# Computational lab notebook: editing a nanobody against an MGMT family protein

Target, an MGMT family protein: MVLAERMLEMVRSVPAGRVVSYGDIAAAAGSPSARLAGTVLSALADDSVPWHRVVKADGRFAAHLADTQTALLRAEGVWVEDGRVVPLTRFRHRFDG

Starting nanobody: QVQLQESGGGLVQAGGSLKLSCTASGLRFSAVSVGWFRQIARKKREFVASIDHTGTTTNYLDSVKGRFIISRDDAKNTLYLQMNSLKPEDTAVYYCAAAFAAVDEFVERDIAYWGQGTQVTVSS

Predicted starting complex, target first:
Amino acid sequence: MVLAERMLEMVRSVPAGRVVSYGDIAAAAGSPSARLAGTVLSALADDSVPWHRVVKADGRFAAHLADTQTALLRAEGVWVEDGRVVPLTRFRHRFDG
Amino acid sequence: QVQLQESGGGLVQAGGSLKLSCTASGLRFSAVSVGWFRQIARKKREFVASIDHTGTTTNYLDSVKGRFIISRDDAKNTLYLQMNSLKPEDTAVYYCAAAFAAVDEFVERDIAYWGQGTQVTVSS
């Protein structure tokens, strides 16, 4: 599916030490659905996809991912408090396309 | 790369049974609804059966209810269709299909991935 592949491509483009929201991924790929972006990552992301750089709109993590995502983001120098990137604006990546 | 591979098709006499399998790679079954469509010669591809991502909700084409049983084994990334009491009108190419769980309906336009198809031929 072209849309799902575009979403994964957008995630792969997020540099280490930066984050985007599920809504950012959806919009960049041409979809209004942050929920679809989350489902696409859940279904398709493998070890080569930096899924840990994708967060909720407020910078929080999905609860089942929080411990792993915290460790991965901190290793990249991202500030994380209680399963949330704080401040989100410091670390937010903007897509240029 | 996502692949859906069907197997188990073939020639069977009316009243017989076949079990189709579809194995997925590159796709976590827990995030998708999966199902079967079929294409009878010179007709539009039609829905046969689906099972949601949790395995709790199944739907069937009315003409196959009671004869076909869909199931999934997420540990093996495999979808099954047990086809019993087969009739000549069940002759078709059967396609495995997957849709992301975020999509509310299991309809052809919303299918994200298709298999290549496996031929089922039911002789009278």

Structures and changes in binding alike were computed with a structure prediction model, and nothing here was measured in the lab.

## Trial 1: R to G at position 28, A to E at position 112, Y to W at position 113

This trial, like every later one, was built on the best design so far, here the starting nanobody. Residues are numbered sequentially along each chain. R28, in the binder's CDR1, used its side chain to hydrogen-bond to the backbone of the target's S42 and A45. It also paired backbone to backbone with the target's A43 and packed against it. In CDR3, A112 lightly touched the target's M1, and Y113 grazed M1, A4 and L44.

With these three edits, the binder's predicted grip on the target was greatly loosened, so the starting design stayed the best. The model gave no reliable placement for the new residues. Glycine has no side chain to replace arginine's hydrogen bonds, which probably hurt, but the three edits cannot be separated.

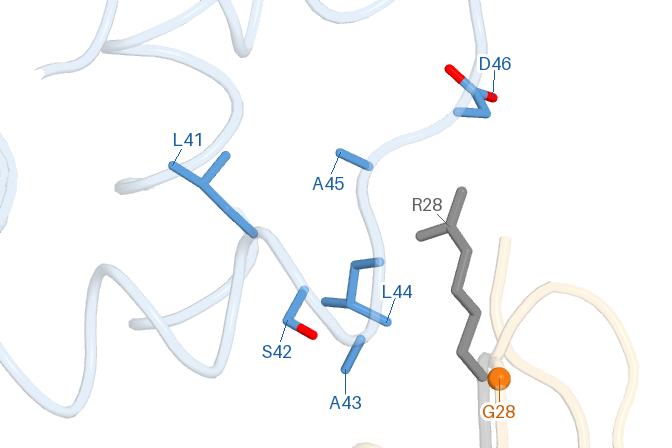
Close-up of R to G at position 28, the variant laid onto the earlier design's pose, with the old side chain in gray, the new one in orange and target residues including S42, A43 and A45 in blue. Throughout, dashed lines are the polar contacts of just the one model drawn; the text goes by what most predictions agree on, which may be fewer bonds.

## Trial 2: L to N at position 27, F to L at position 100, A to S at position 101

L27 in CDR1 packed against the target's A43. F100 in CDR3 had a much broader footprint, lying against the target's A4, L36, T39, V40, A43 and L44. Its neighbor A101 only brushed R35 and T39.

The triple variant, set against the best design so far, was predicted to be a far weaker binder of the target. It was not carried forward. No trustworthy interface emerged to compare. Two of the edits put polar side chains where nonpolar ones had been, and the third removed an aromatic ring. Any of these could have contributed, and the trial does not say which did.

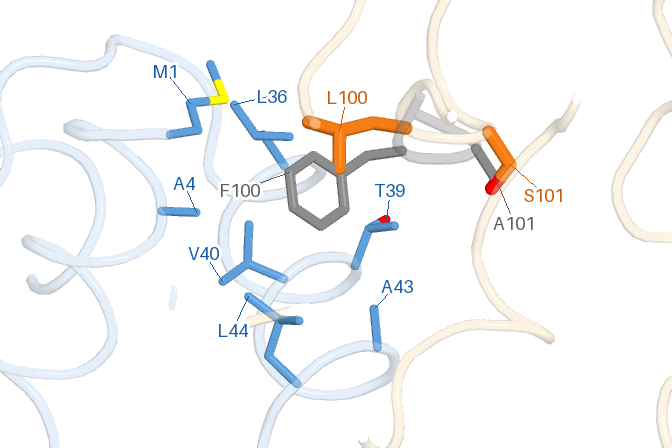
Close-up of F to L at position 100 and A to S at position 101, the variant laid onto the earlier design's pose, near the target's A4, L36, T39, V40 and L44.

## Trial 3: F to M at position 100

This edit tested position 100 alone. F100 still lay across the target's A4, L36, T39, V40, A43 and L44, a mostly nonpolar patch. Methionine is also nonpolar and fairly large, but it is flexible and has no ring.

Relative to the best design so far, the binder's predicted affinity for the target was lowered by a large margin, and F100 was kept. The model did not place M100 dependably. Since greasiness was largely preserved, the likely loss was the broad, rigid aromatic face.

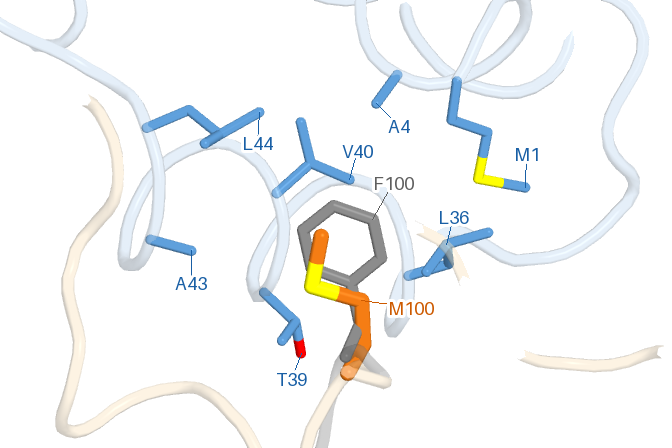
Close-up of F to M at position 100, the variant laid onto the earlier design's pose, near the target's A4, L36, T39, V40, A43 and L44.

## Trial 4: R to I at position 28, A to N at position 31, Y to K at position 113

R28 was still making its side-chain hydrogen bonds to the backbone of the target's S42 and A45, along with its backbone pairing to A43. A31, also in CDR1, packed against S42 and A43. Y113 made only slight contact with M1, A4 and L44.

The calculations indicated that this combination strongly disfavored complex formation with the target. The best design so far was unchanged. The new contacts could not be read with confidence. Isoleucine cannot form the hydrogen bonds that arginine's side chain made, a plausible part of the loss, though the other two edits may share in it.

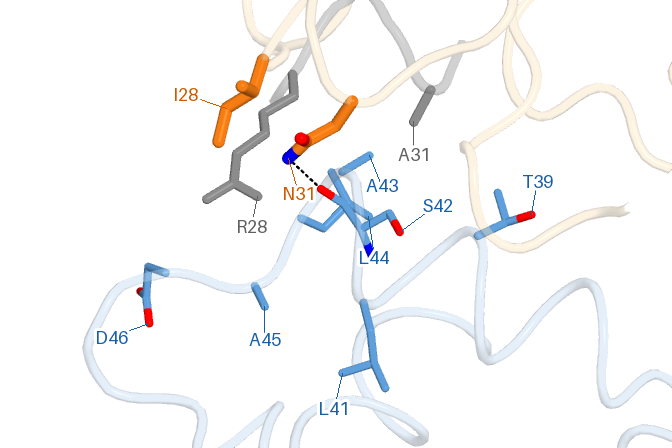
Close-up of R to I at position 28 and A to N at position 31, near the target's S42, A43, L44 and A45.

## Trial 5: G to L at position 26

G26 sits at the start of CDR1, at the fringe of the interface, where it came only lightly near the target's A43 and L44. Leucine added a sizeable nonpolar side chain.

The edit likely left complex formation unaffected, according to the prediction, and G26 was retained. L26 had the same faint contact with A43 and L44 as the glycine before it. The added bulk apparently found no new surface to cover, which fits the lack of change.

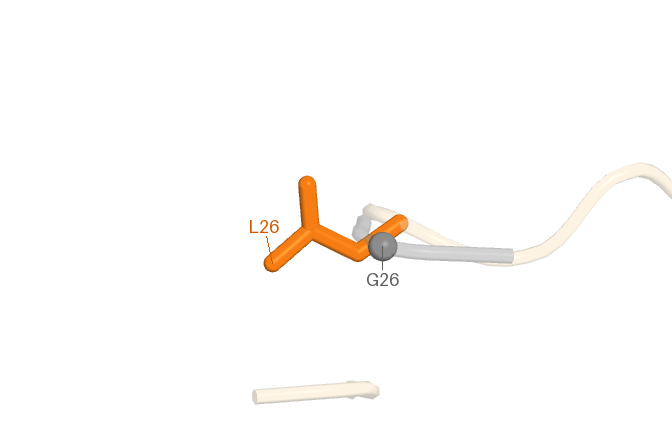
Close-up of G to L at position 26, with no target residue close enough to be drawn.

## Trial 6: R to T at position 28, A to L at position 102, D to P at position 104

R28 held the backbone of the target's S42 and A45 through its side chain. A102 in CDR3 made a backbone hydrogen bond to the target's R35 and packed against R35, L36 and T39. D104 came only marginally near R35.

Altered in this way, the binder was predicted to have a far looser grip on the target, and the edits were dropped. No dependable contacts were available for the new residues. Threonine is polar but much shorter than arginine and uncharged, so it may not have replaced arginine's reach. The larger leucine and the rigid proline are equally open suspects.

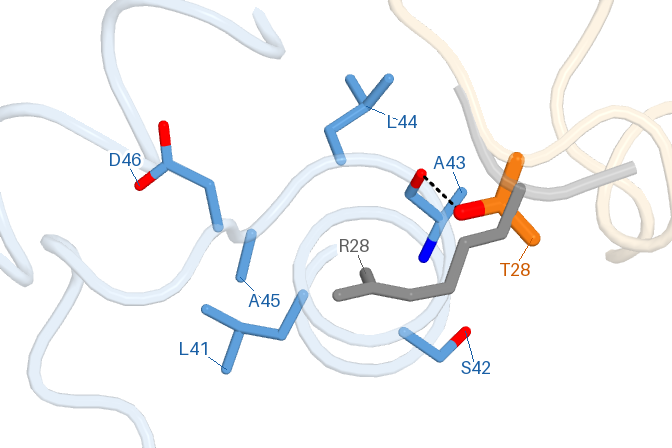
Close-up of R to T at position 28, near the target's S42, A43, L44 and A45.

## Trial 7: R to Y at position 28

Here position 28 was changed alone. The arginine's contacts were as before: side-chain hydrogen bonds to the backbone of the target's S42 and A45, and backbone pairing with, and packing on, A43. Tyrosine offered a large ring with one hydroxyl group.

The Y28 variant, compared with the best design so far, was a much weaker binder of the target by prediction. R28 stayed. The model could not settle how Y28 would sit. A single uncharged hydroxyl was probably a poor substitute for arginine's long, charged, multiply hydrogen-bonding side chain.

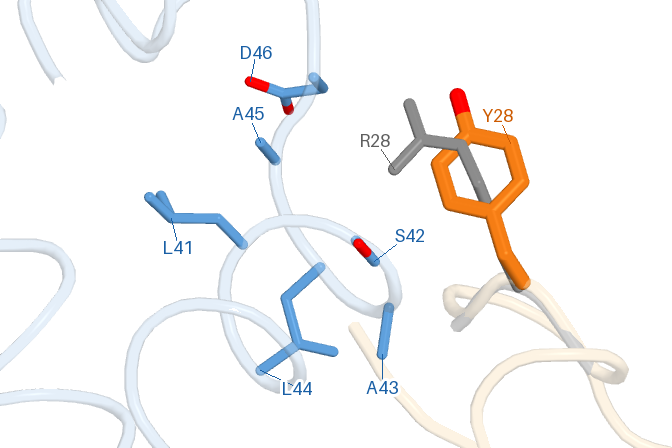
Close-up of R to Y at position 28, near the target's S42, A43, L44 and A45.

## Trial 8: F to Y at position 100

F100 continued to cover the target's A4, L36, T39, V40, A43 and L44. Tyrosine keeps the aromatic ring and adds only a hydroxyl, making this a conservative edit.

Relative to the best design so far, the predicted affinity of the binder for the target was sharply lowered, so phenylalanine remained. Y100 had no reliably modelled contacts. Because the ring itself was kept, the likely problem was a polar hydroxyl brought to a largely nonpolar patch.

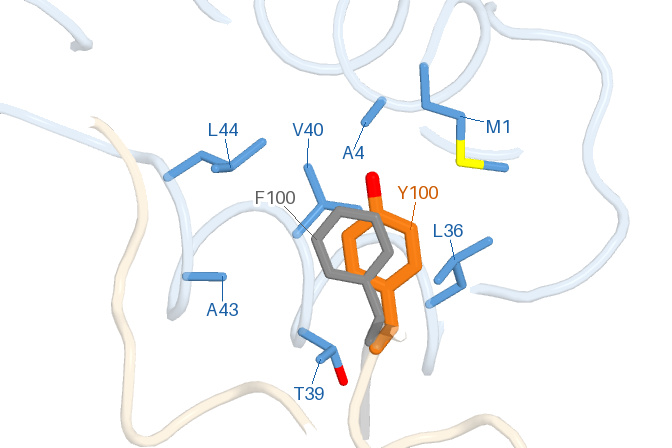
Close-up of F to Y at position 100, the variant laid onto the earlier design's pose, near the target's A4, L36, T39, V40, A43 and L44.

## Trial 9: A to G at position 101

A101 lies between two CDR3 residues that did touch the target firmly, F100 and A102. Its own contact with the target's R35 and T39 was slight. Glycine removed its only side-chain carbon.

The calculations indicated that this edit favored complex formation with the target, and G101 was carried forward in the new best design. The contacts do not explain the gain. G101 made no lasting contact, F100 no longer packed on A43, and A102 lost both its backbone hydrogen bond to R35 and its packing there. Glycine's flexibility may have eased the loop's shape, but that is only a guess.

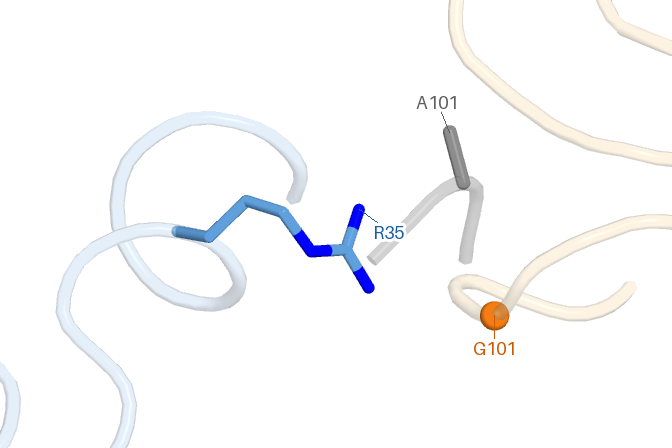
Close-up of A to G at position 101, the old binder laid onto the new pose, with the target's R35.

## Trial 10: A to R at position 31

With G101 in place, A31 packed against the target's S42 and A43. Arginine introduced a long, positively charged side chain in place of a methyl group.

By prediction, the edit likely disfavored complex formation, and A31 was kept. Yet the modelled contacts looked richer. R31 still packed on S42 and A43 and added a hydrogen bond to S42, while F100 regained its packing on A43. The one listed loss was L27's packing on the target's L44. These contacts do not account clearly for the poorer result.

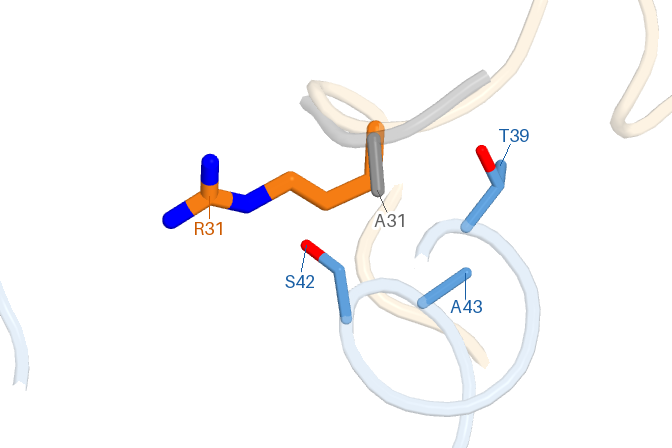
Close-up of A to R at position 31, with the target's T39, S42 and A43.

## Trial 11: F to S at position 100

In the best design so far, F100 packed against the target's A4, L36, T39, V40 and L44. Serine is small and polar, with no ring at all.

This edit was predicted to loosen the binder's grip on the target greatly, and F100 was retained. S100 was not placed with any certainty. Serine lacks both the size and the nonpolar surface to cover the patch that phenylalanine had covered, which is the probable reason.

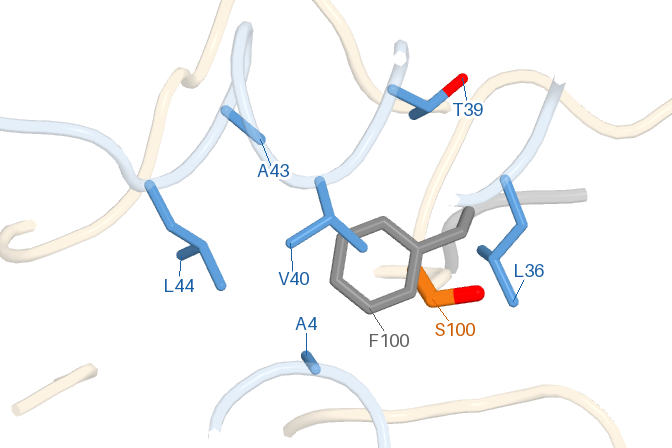
Close-up of F to S at position 100, the variant laid onto the earlier design's pose, near the target's A4, L36, T39, V40, A43 and L44.

## Trial 12: H to Y at position 53, G to A at position 101, D to P at position 104

None of the three old residues, H53 in CDR2 or G101 and D104 in CDR3, had a lasting contact with the target. The edit at position 101 restored the starting design's alanine.

The triple variant, set against the best design so far, was predicted to be a weaker binder of the target, and G101 stayed. The new contacts remained unresolved. Returning to alanine undid an edit that had helped alone, and proline may have stiffened the loop, but the shares cannot be divided.

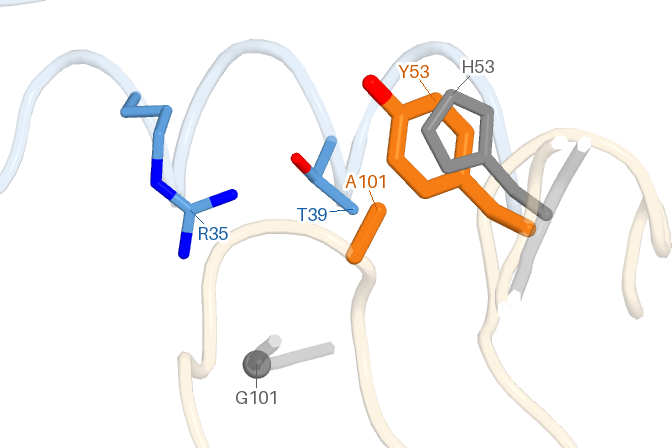
Close-up of H to Y at position 53 and G to A at position 101, the variant laid onto the earlier design's pose, with the target's R35 and T39.

## Trial 13: A to Y at position 31, F to I at position 100, Y to L at position 113

A31 packed on the target's S42 and A43, F100 covered A4, L36, T39, V40 and L44, and Y113 lightly touched A4 and L44.

Relative to the best design so far, this binder's predicted affinity for the target was lowered severely. All three edits were set aside. The model offered no firm contacts for them. Isoleucine is nonpolar but lacks phenylalanine's flat ring, a likely contributor, while the effects of the changes at 31 and 113 stay unknown.

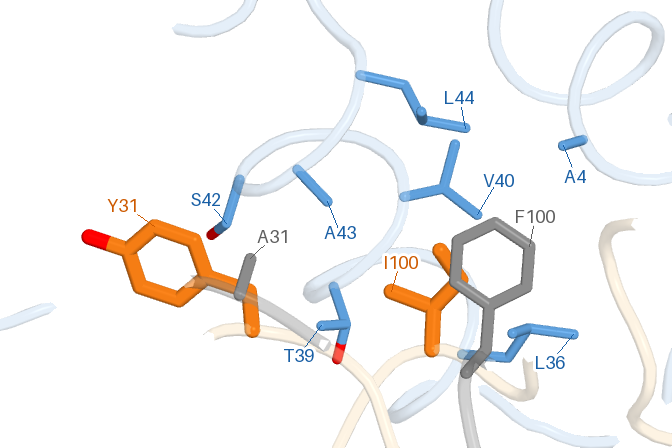
Close-up of A to Y at position 31 and F to I at position 100, near the target's A4, L36, V40, S42, A43 and L44.

## Trial 14: R to Q at position 28

R28 still hydrogen-bonded through its side chain to the backbone of the target's S42 and A45, and paired with A43 along the backbone. Glutamine can also form hydrogen bonds, but it is shorter and carries no charge.

The calculations indicated that the edit strongly disfavored complex formation with the target, leaving R28 in place. Q28's contacts could not be determined reliably. Polarity alone was evidently not enough in the model; arginine's extra length, its charge, or both probably mattered.

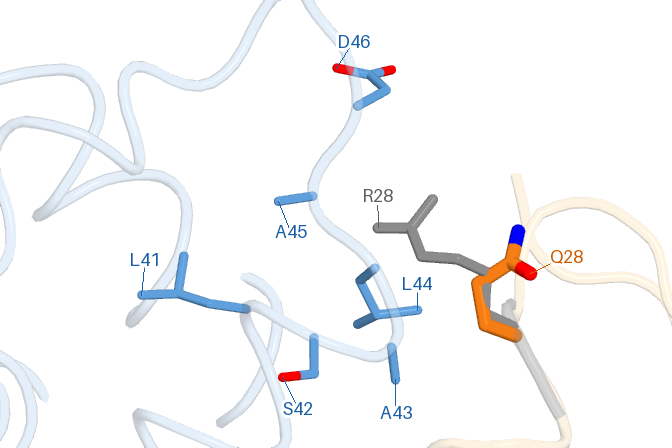
Close-up of R to Q at position 28, near the target's S42, A43, L44 and A45.

## Trial 15: A to R at position 31, S to N at position 33, G to T at position 101

A31 packed against the target's S42 and A43. S33, also in CDR1, and G101 had no steady contact. The edit at 31 had already been tried alone on this same background; now it came with two others.

Together the edits likely favored complex formation, by prediction, and all three were carried into the new best design. R31 hydrogen-bonded to S42 and packed on S42 and A43. T101 made a backbone hydrogen bond to R35, as A102 did once more, and A102 also packed on R35 again. F100 regained A43, L27 lost L44, and N33 touched nothing steadily. The renewed contacts around R35 may have helped. R31 alone had been unfavorable, so the gain depended on N33, T101 or the combination.

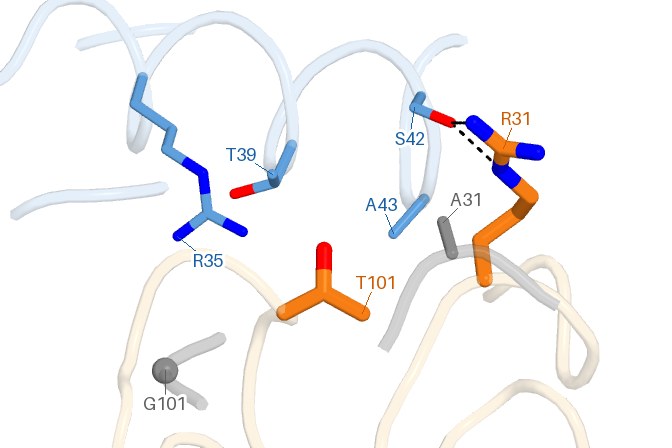
Close-up of A to R at position 31 and G to T at position 101, with the target's R35, T39, S42 and A43.

## Trial 16: V to F at position 103

V103 in CDR3 barely reached the target's R35. Phenylalanine is larger and aromatic, with more nonpolar surface to offer.

With this edit the binder's grip on the target was, by prediction, tightened, and F103 joined the best design so far. F103 packed on the target's L36, while F100 and A112 both gained packing on M1. A102 lost its backbone hydrogen bond to R35. The added nonpolar contact probably outweighed that loss.

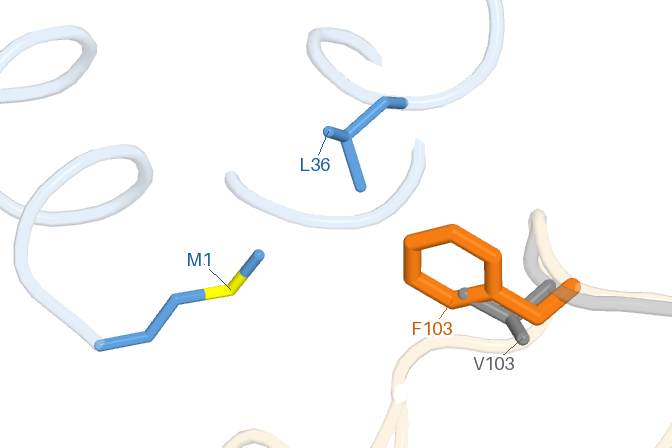
Close-up of V to F at position 103, with the target's M1 and L36.

## Trial 17: R to F at position 28

R28 had kept its side-chain hydrogen bonds to the backbone of the target's S42 and A45, its backbone pairing with A43 and its packing there. Phenylalanine brought a large nonpolar ring.

The F28 variant, set against the best design so far, was predicted to be a far weaker binder of the target, and R28 was kept. This time the new contacts could be read. F28 preserved the backbone pairing with A43 and packed on A43, L44, A45 and D46, but the side-chain hydrogen bonds were gone, as was the packing of F100 and A112 on M1. Extra packing apparently could not make up for the lost polar contacts.

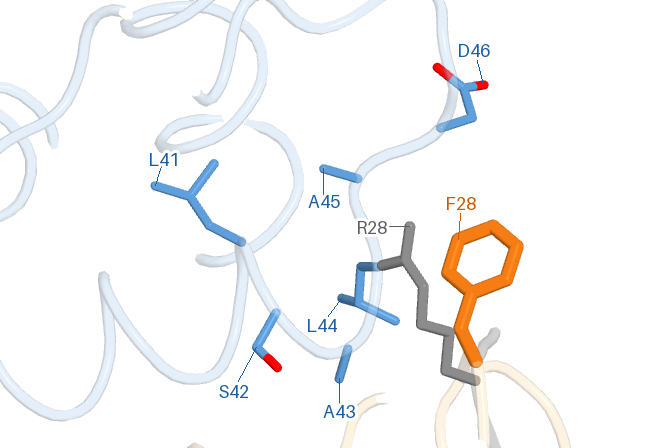
Close-up of R to F at position 28, with the target's S42, A43, L44, A45 and D46.

## The best design overall

The best design was the one reached in trial 16, carrying R31, N33, T101 and F103. It was predicted to bind far better than the starting nanobody.

Final design: QVQLQESGGGLVQAGGSLKLSCTASGLRFSRVNVGWFRQIARKKREFVASIDHTGTTTNYLDSVKGRFIISRDDAKNTLYLQMNSLKPEDTAVYYCAAAFTAFDEFVERDIAYWGQGTQVTVSS

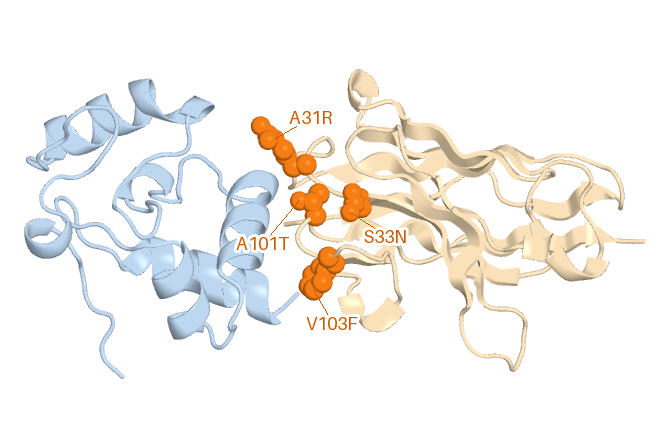
The whole final complex, with the target in pale blue, the binder in pale orange and the side chains that differ from the start as orange spheres.

## What this target wants from a binder

The predictions favor two anchors. Position 28 wants arginine, whose side chain hydrogen-bonds to the backbone of the target's S42 and A45. Every replacement there fared far worse, whether small, greasy, aromatic or polar but uncharged, although G, I and T were tried only alongside other edits. Position 100 wants phenylalanine against the mostly nonpolar patch formed by the target's M1, A4, L36, T39, V40, A43 and L44. Methionine, tyrosine and serine each failed there alone, so the advice is to keep the ring and avoid adding a hydroxyl.

Around these anchors, position 103 favors a large aromatic side chain that can reach L36. Position 101 depends on context: glycine beat alanine on its own, and threonine later succeeded alongside R31 and N33. Arginine at 31 is best treated as part of that set, since alone it was unfavorable. A102 packs on R35, L36 and T39, and D104 forms a salt bridge with R35 in the final model. Both seem worth keeping, though their replacements were tested only in combinations.

Bulk at position 26 brought no predicted benefit. Changes at 27, 53, 112 and 113 appeared only in combinations that did worse, so their separate effects remain open.